Engineer: The target is a bacterial GGDEF domain-containing protein: MAQIANLECFKLLIKHEIGELKRIKKDLNLDEHIPGVDNFSIVLLYSEFSLKDYLQSVVSSMRASDIIATLDNFILCLLPGTDKEGGIHLAEGIKDFLGERGYYIVITYPEDGSSYEELMASLELYSSSKGKRVPAL

The starting nanobody, numbered sequentially rather than by an antibody scheme, is: QVQLQESGGGLVQAGGSLRLSCAASGTLTIHTLMGWYRQAPGKQREWVAGIAYDGRATYADFVKGRFTISRDNAKNTVFLQMNSLKPEDTAVYYCNRRDLDIYGPEDPWGKGTQVTVSS

This is the structural model for those sequences.
């Protein structure tokens, strides 16, 4: 089952994952993309109601390496070794379970940015293009 | 690849009941979320109900207590008990499986099972 983090810990874990992936590539002299290894996704899923009542079922269904946090009406997921398609798969799975009509945004390292700041800029861009509010990370 | 086999559909009069079954070819794990969808002719597929491994269930607003989703993890089977059926419930019903620990292309939808509710 996934680990639950507060928001500050969630943000630190994103920064840590970026630093660690960069270190590994440098130390191993890897220029190539390594599917399922050198990436991660962040999912922001809006849920209008009853998120608290079902959170534990979601947590129990996720991988032990996954990190979940909540902020207001959002579920935030950090998914190591997961590309954008994988992040979408998880988001759709949670939506299917909750029957949620809300929206989600998936941000993927390195596809959507190679630094914390670049990833957050991409998040803002996606939210603006969809006219959707997201929490400040 | 996991295959899903829906069954239990048929023709019933309004107010009647049907019990749908969905047999999965692979083991349902703690990571497996199961659900039911339906699609009427010319309409988009819509979500009906979902269920987690722990038995926690969710329902679309239109269900209004008429349907109950359940799962038998030992038999790799999910059920949809449909009571007080209305003509508006006429559709092909599909089960869906999503494993939150496996990331890849979505599994194809099965053939579904036809539910027809006459007035």
């Amino acid at each position: 089952m996934a680990q639950i983090a507060n928001l500050e810990c969630f943000k630190l874990l994103i920064k840590h994952e970026i630093g660690e992936l960069k270190r590994i590539k440098k130390d191993l002299n890897l220029d190539e993309h390594i599917p399922g290894v050198d990436n991660f996704s962040i999912v922001l899923l809006y849920s209008e109601f009853s998120l608290k009542d079902y959170l534990q079922s979601v947590v129990s269904s996720m991988r032990a390496s996954d990190i979940i946090a909540t902020l207001d009406n959002f579920i935030l997921c950090l998914l190591p070794g997961t590309d954008k398609e994988g992040g979408i798969h998880l988001a759709e799975g949670i939506k299917d379970f909750l029957g949620e009509r809300g929206y989600y945004i998936v941000i993927t390292y390195p596809e959507d940015g190679s630094s914390y700041e670049e990833l957050m800029a991409s998040l803002e861009l996606y939210s603006s293009s969809k006219g959707k509010r997201v929490p400040a990370l | 690849q996991v295959q899903l086999q829906e069954s239990g559909g048929g023709l019933v009069q309004a107010g009647g009941s049907l019990r749908l079954s969905c047999a999965a070819s692979g083991t349902l794990t703690i990571h497996t979320l199961m659900g039911w969808y339906r699609q009427a002719p010319g309409k988009q597929r819509e979500w009906v109900a979902g269920i987690a491994y722990d038995g926690r269930a969710t329902y679309a607003d239109f269900v209004k207590g008429r349907f109950t989703i359940s799962r038998d993890n030992a038999k790799n089977t999910v059920f949809l008990q449909m009571n007080s059926l209305k003509p508006e419930d006429t559709a092909v019903y599909y089960c869906n499986r999503r494993d939150l620990d496996i990331y890849g292309p979505e599994d194809p939808w099965g053939k579904g099972t036809q539910v027809t509710v006459s007035s």

Analyst: Every structure and binding outcome here is predicted, and none is measured.

Engineer: The first trial is L33Q, in the binder's CDR1. What happens?

Analyst: Computed binding goes down sharply, so the starting design remains the template, the best design so far. Both leucine and glutamine rest against target F97, but the polar amide is probably a poor partner for that aromatic ring. Binder W47 and T58 also lose their hydrogen bonds to the target backbone at D96 and F97, though binder I30 gains one to target S61.

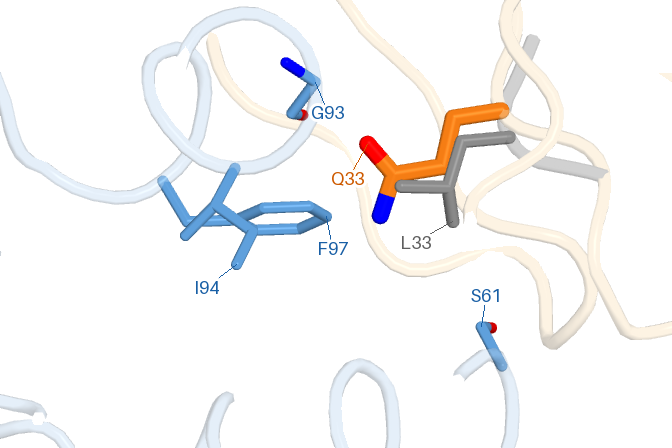
L33Q is shown with target S61, G93, I94 and F97, with the old side chain gray, the new one orange and target residues blue. Dashes in these pictures mark polar contacts in a single prediction; only those that persist from model to model count as bonds in the text.

Engineer: What about R98T+G104T, both in CDR3?

Analyst: That pair ranks far worse. In the template, binder R98 forms a salt bridge with target D96 and lies against H89, E92 and G93, while binder G104 only grazes the target. The variant has no reliable predicted placement. Losing the salt bridge is a plausible cause, but replacing a flexible glycine could also strain the loop.

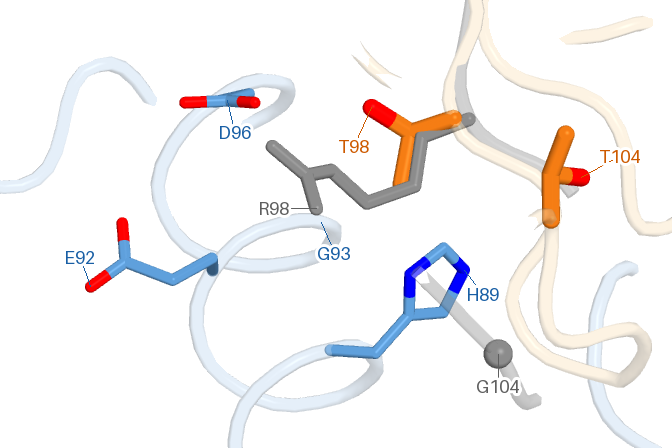
R98T+G104T is laid onto the template's pose beside target H89, E92, G93 and D96.

Engineer: How does Y103N+P105W fare in the same loop?

Analyst: It comes out level, and the template stays. Binder Y103 hydrogen-bonds to target R63 and D66 and fits against T82, G86 and L90, whereas the shorter asparagine hardly reaches the surface. Tryptophan meets target H89, where proline had no consistent contact. A gain may offset a loss, though this trial cannot separate them.

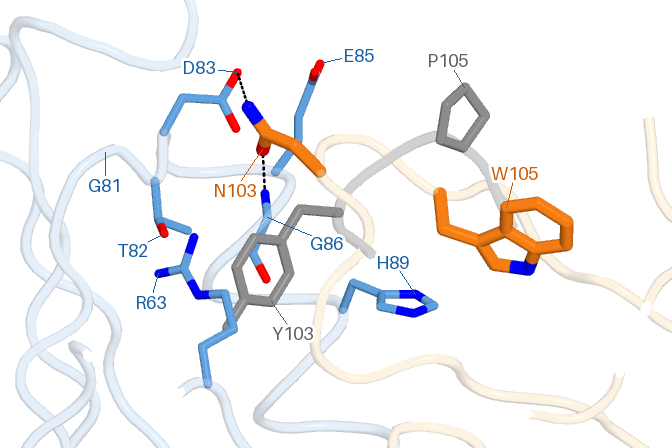
Y103N+P105W is shown with target R63, T82, G86 and H89.

Engineer: And if P105W is paired differently, as D101S+P105W?

Analyst: Computed binding is essentially unchanged, so neither is kept. Serine leans on target R63 as aspartate did, suggesting that the negative charge at binder position 101 is dispensable. The tryptophan only brushes target H89 this time, and binder R98 loses its contact with that histidine.

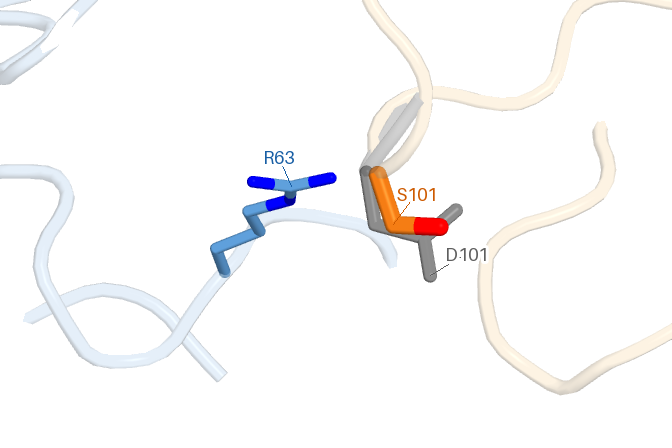
D101S is shown beside target R63.

Engineer: What does T58F+L100V do, across CDR2 and CDR3?

Analyst: It is predicted to impair binding severely. Binder T58 sits against target Y54, F97 and L98 and hydrogen-bonds to the F97 backbone, while binder L100 nestles among target S61, M62, L90 and G93. The variant docks differently, with F58 on target A121 and E124, and V100 on target L125 and Y126. Phenylalanine adds bulk and removes a hydroxyl, and valine shortens the reach, so either could spoil the original fit.

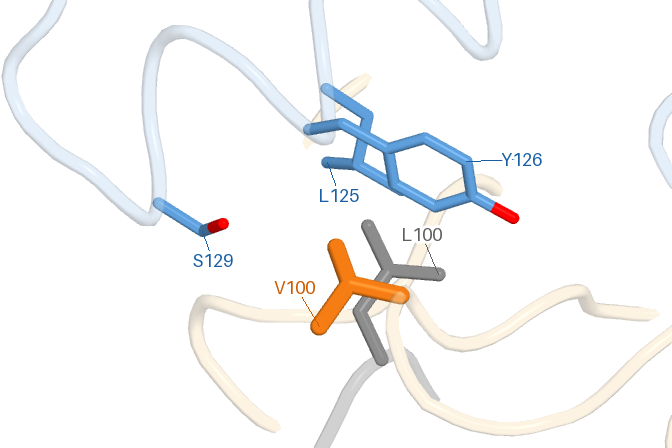
L100V is shown near target L125, Y126 and S129, with the old binder laid onto the new pose.

Engineer: What comes of Y103E alone?

Analyst: It falls far behind in the prediction. With no dependable pose, there are no new contacts to interpret. Tyrosine bonded to both target R63 and D66, and glutamate might suit the first but repel the second. Since asparagine was tolerated alongside P105W, the negative charge is a likelier culprit than the missing ring alone.

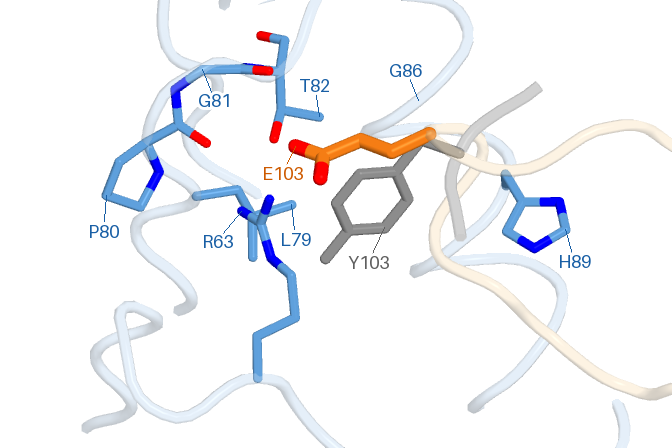
Y103E is laid onto the template's pose among target R63, T82, G86 and H89.

Engineer: How about R56V, in CDR2?

Analyst: Computed binding goes up, and this becomes the template. Arginine touched target Y54 and F97 and hydrogen-bonded to the backbone of target D53. Valine keeps only the Y54 contact, and binder R98 comes away from target H89. A compact hydrophobic group may suit the tyrosine ring better than a long, charged one, but the contacts alone do not explain the gain.

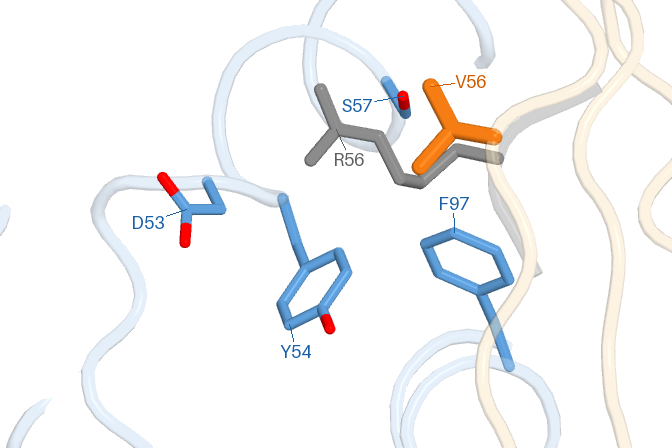
R56V is shown with target D53, Y54, S57 and F97.

Engineer: What does Y103R do on that template?

Analyst: It ranks about the same and is not adopted. Arginine trades tyrosine's hydrogen bonds for a salt bridge with target D66 and a hydrogen bond to target T82, but it also brings positive charge close to target R63. Binder I102 loses its backbone hydrogen bond to target H89 as well. These gains and costs may roughly cancel.

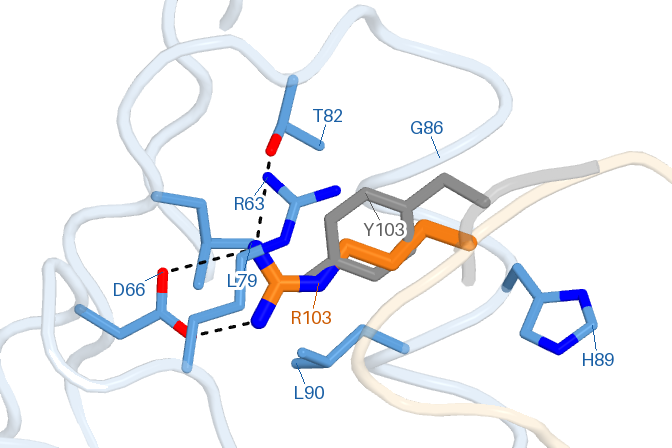
Y103R is shown with target R63, D66, T82, H89 and L90.

Engineer: And Y103R+E106Y, both in CDR3?

Analyst: Together they are predicted to strengthen binding, and both join R56V in the template. Binder R103 again pairs with target D66. Binder Y106 just skims target H89, where glutamate had no lasting contact. The loop's backbone hydrogen bonds shift: binder D99 and I102 release target H89, binder G104 takes it up, and binder D101 bonds to target R63. Comparison with the previous trial credits E106Y when R103 is present, perhaps through the loop's shape more than direct contact.

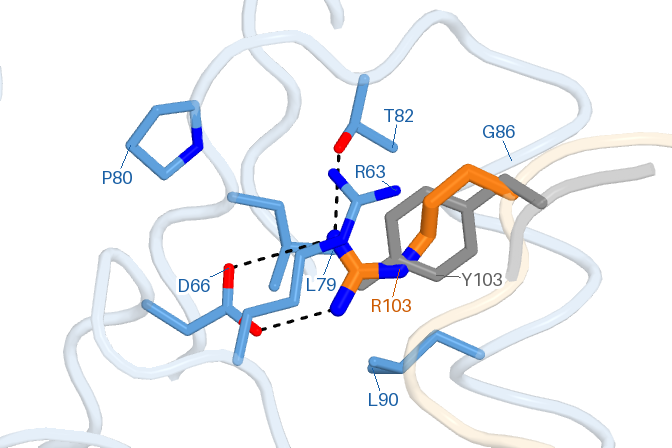
Y103R is shown among target R63, D66, T82, G86 and L90.

Engineer: What happens with L33I+A52I, in CDR1 and CDR2?

Analyst: Computed binding drops steeply. Binder position 33 keeps target F97 but loses S61, while position 52 keeps F97 and adds target S57. Both stay hydrophobic, so shape is the likely problem: isoleucine branches near the backbone and may fit badly around the ring. Neither change can be blamed individually.

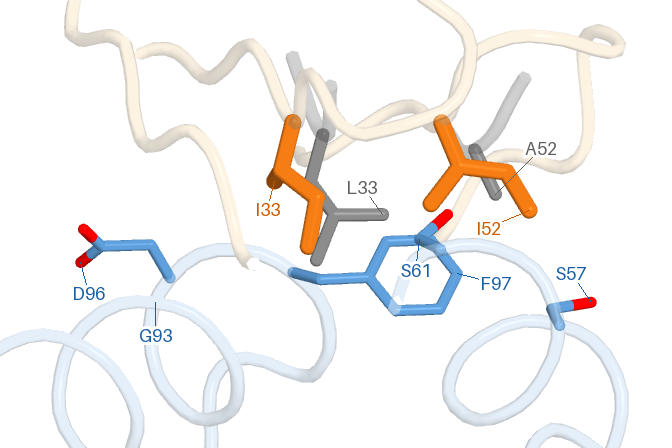
L33I+A52I is shown with target S57, S61 and F97.

Engineer: How does R98D, in CDR3, compare?

Analyst: It ranks far below the template. Both side chains touch target G93, but the salt bridge to target D96 gives way to two neighboring negative charges. Binder Y37 also stops resting against D96, and a new salt bridge between binder D101 and target R63 does not compensate. This single change supports a need for positive charge here, consistent with R98T+G104T.

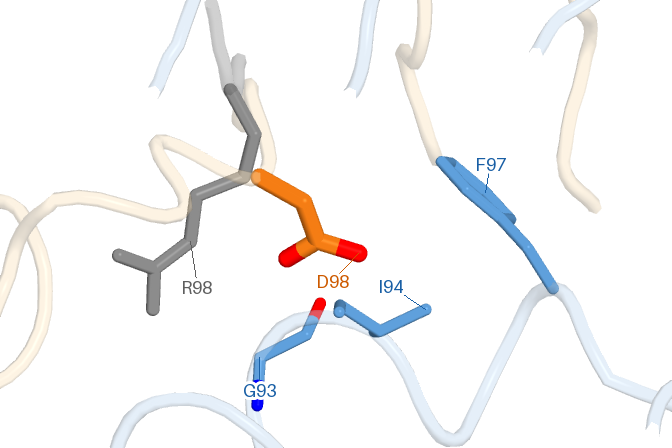
R98D is shown near target G93, I94 and F97, with the old binder laid onto the new pose.

Engineer: What about P105N, further along that loop?

Analyst: That is predicted to weaken binding. In the current template, proline lies against target H89. Asparagine scarcely reaches it, and binder G104 loses its backbone hydrogen bond to the same histidine. Proline probably helps hold this arrangement of the loop. The pairs containing P105W were tolerated on a template where proline had no such contact.

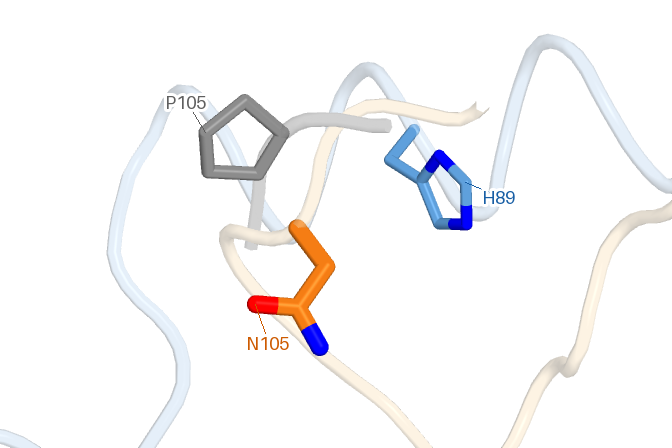
P105N is shown beside target H89.

Engineer: Over in CDR1, what does I30T do?

Analyst: The prediction hardly moves, and I30 stays. Both side chains only graze target S60 and S61, so isoleucine's hydrophobic surface seems to contribute little at this edge.

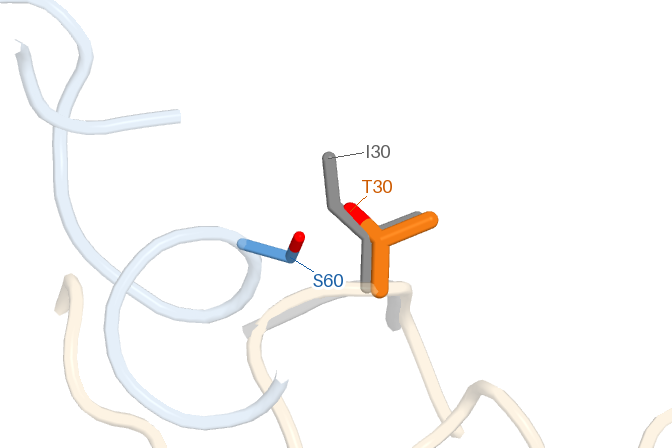
I30T is shown beside target S60.

Engineer: What about V56R+R103Y, restoring two starting residues?

Analyst: The variant comes out behind in the prediction. Binder R56 regains its hydrogen bond to the backbone of target D53. Binder Y103 bonds to target R63, but the salt bridge to target D66 is gone, as are the backbone bonds from binder D101 and G104. E106Y alone therefore does not match the template, although the cost cannot be divided between the two reversals.

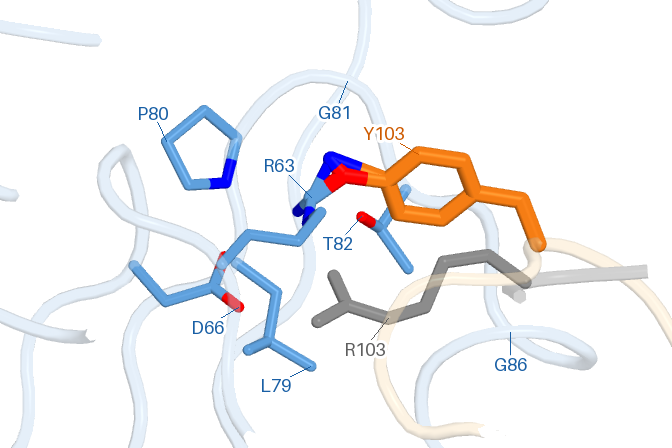
R103Y is shown with target R63, D66, T82 and G86.

Engineer: How does I30V+G50Y fare, in CDR1 and CDR2?

Analyst: Computed binding goes down a long way. Valine, like isoleucine, makes only glancing contact with target S60 and S61. Tyrosine presses on target F97, which glycine hardly met, but binder W47 loses its hold on the target's D96 backbone and L98, and binder L33 leaves target S61. Crowding by the new ring is the likelier cause, given the tolerance for I30T, but G50Y is not isolated.

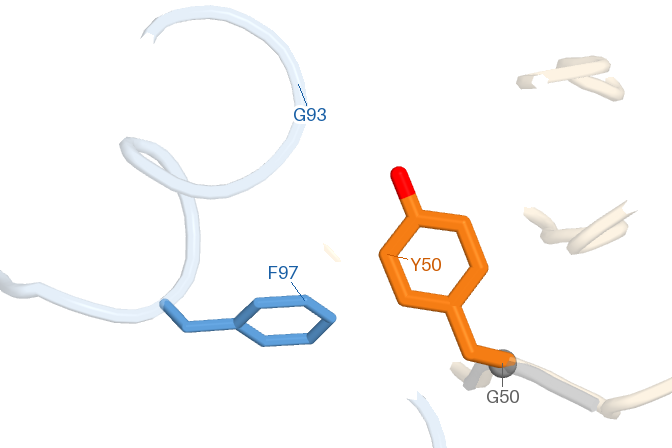
G50Y is shown near target G93 and F97, with the old binder laid onto the new pose.

Engineer: And I30N?

Analyst: It ranks on a par with the template and is not kept. Asparagine turns a marginal contact into a hydrogen bond to the backbone of target S60. At the rim, such a bond may merely replace one with water.

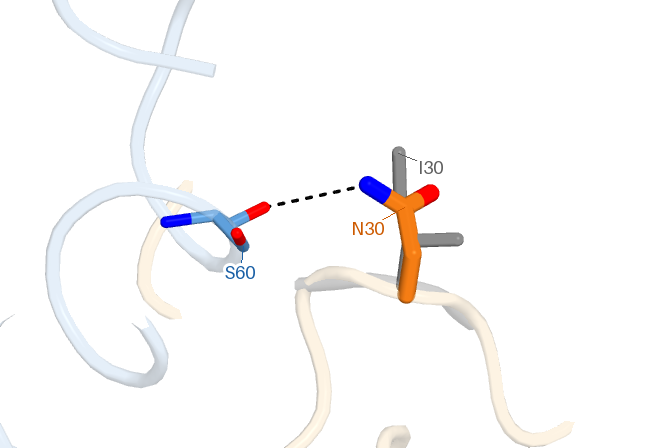
I30N is shown beside target S60.

Engineer: Which design is best overall?

Analyst: The one carrying R56V+Y103R+E106Y. Its predicted binding is far better than the starting design's, and its interface is modelled with confidence. Its sequence is: QVQLQESGGGLVQAGGSLRLSCAASGTLTIHTLMGWYRQAPGKQREWVAGIAYDGVATYADFVKGRFTISRDNAKNTVFLQMNSLKPEDTAVYYCNRRDLDIRGPYDPWGKGTQVTVSS

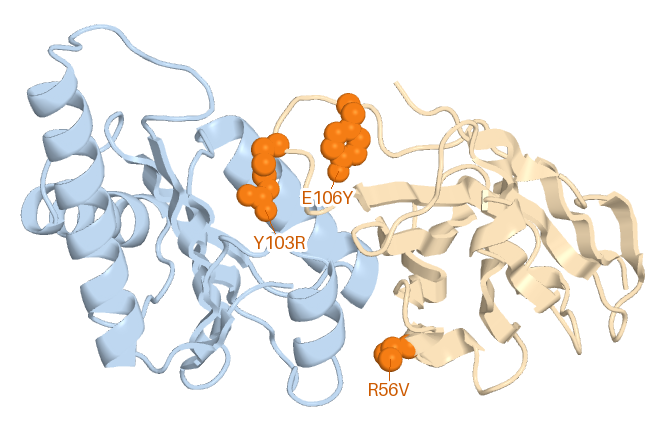
The whole final complex shows the target in pale blue and the binder in pale orange, with the R56V, Y103R and E106Y side chains as orange spheres.

Engineer: What does this target want from a binder?

Analyst: Around target F97 and Y54, the predictions favor a close, largely hydrophobic fit: leucine at binder position 33, small residues at 50 and 52, valine at 56 and a hydrogen-bonding threonine at 58. Target D96 is met by the positive charge of binder R98 and by hydrogen bonds from framework Y37 and W47.

In CDR3, they favor L100 reaching target M62 and L90, R103 facing target D66 with Y106 also in the loop, and G104 and P105 against target H89. Support for binder positions 50, 52, 58, 100 and 104 rests on contacts and paired changes, so it is less certain. Binder position 30 tolerates polar replacements.

The predictions argue against negative charge at binder positions 98 and 103, a polar amide at 33 or, in the final loop, at 105, and probably extra bulk around target F97.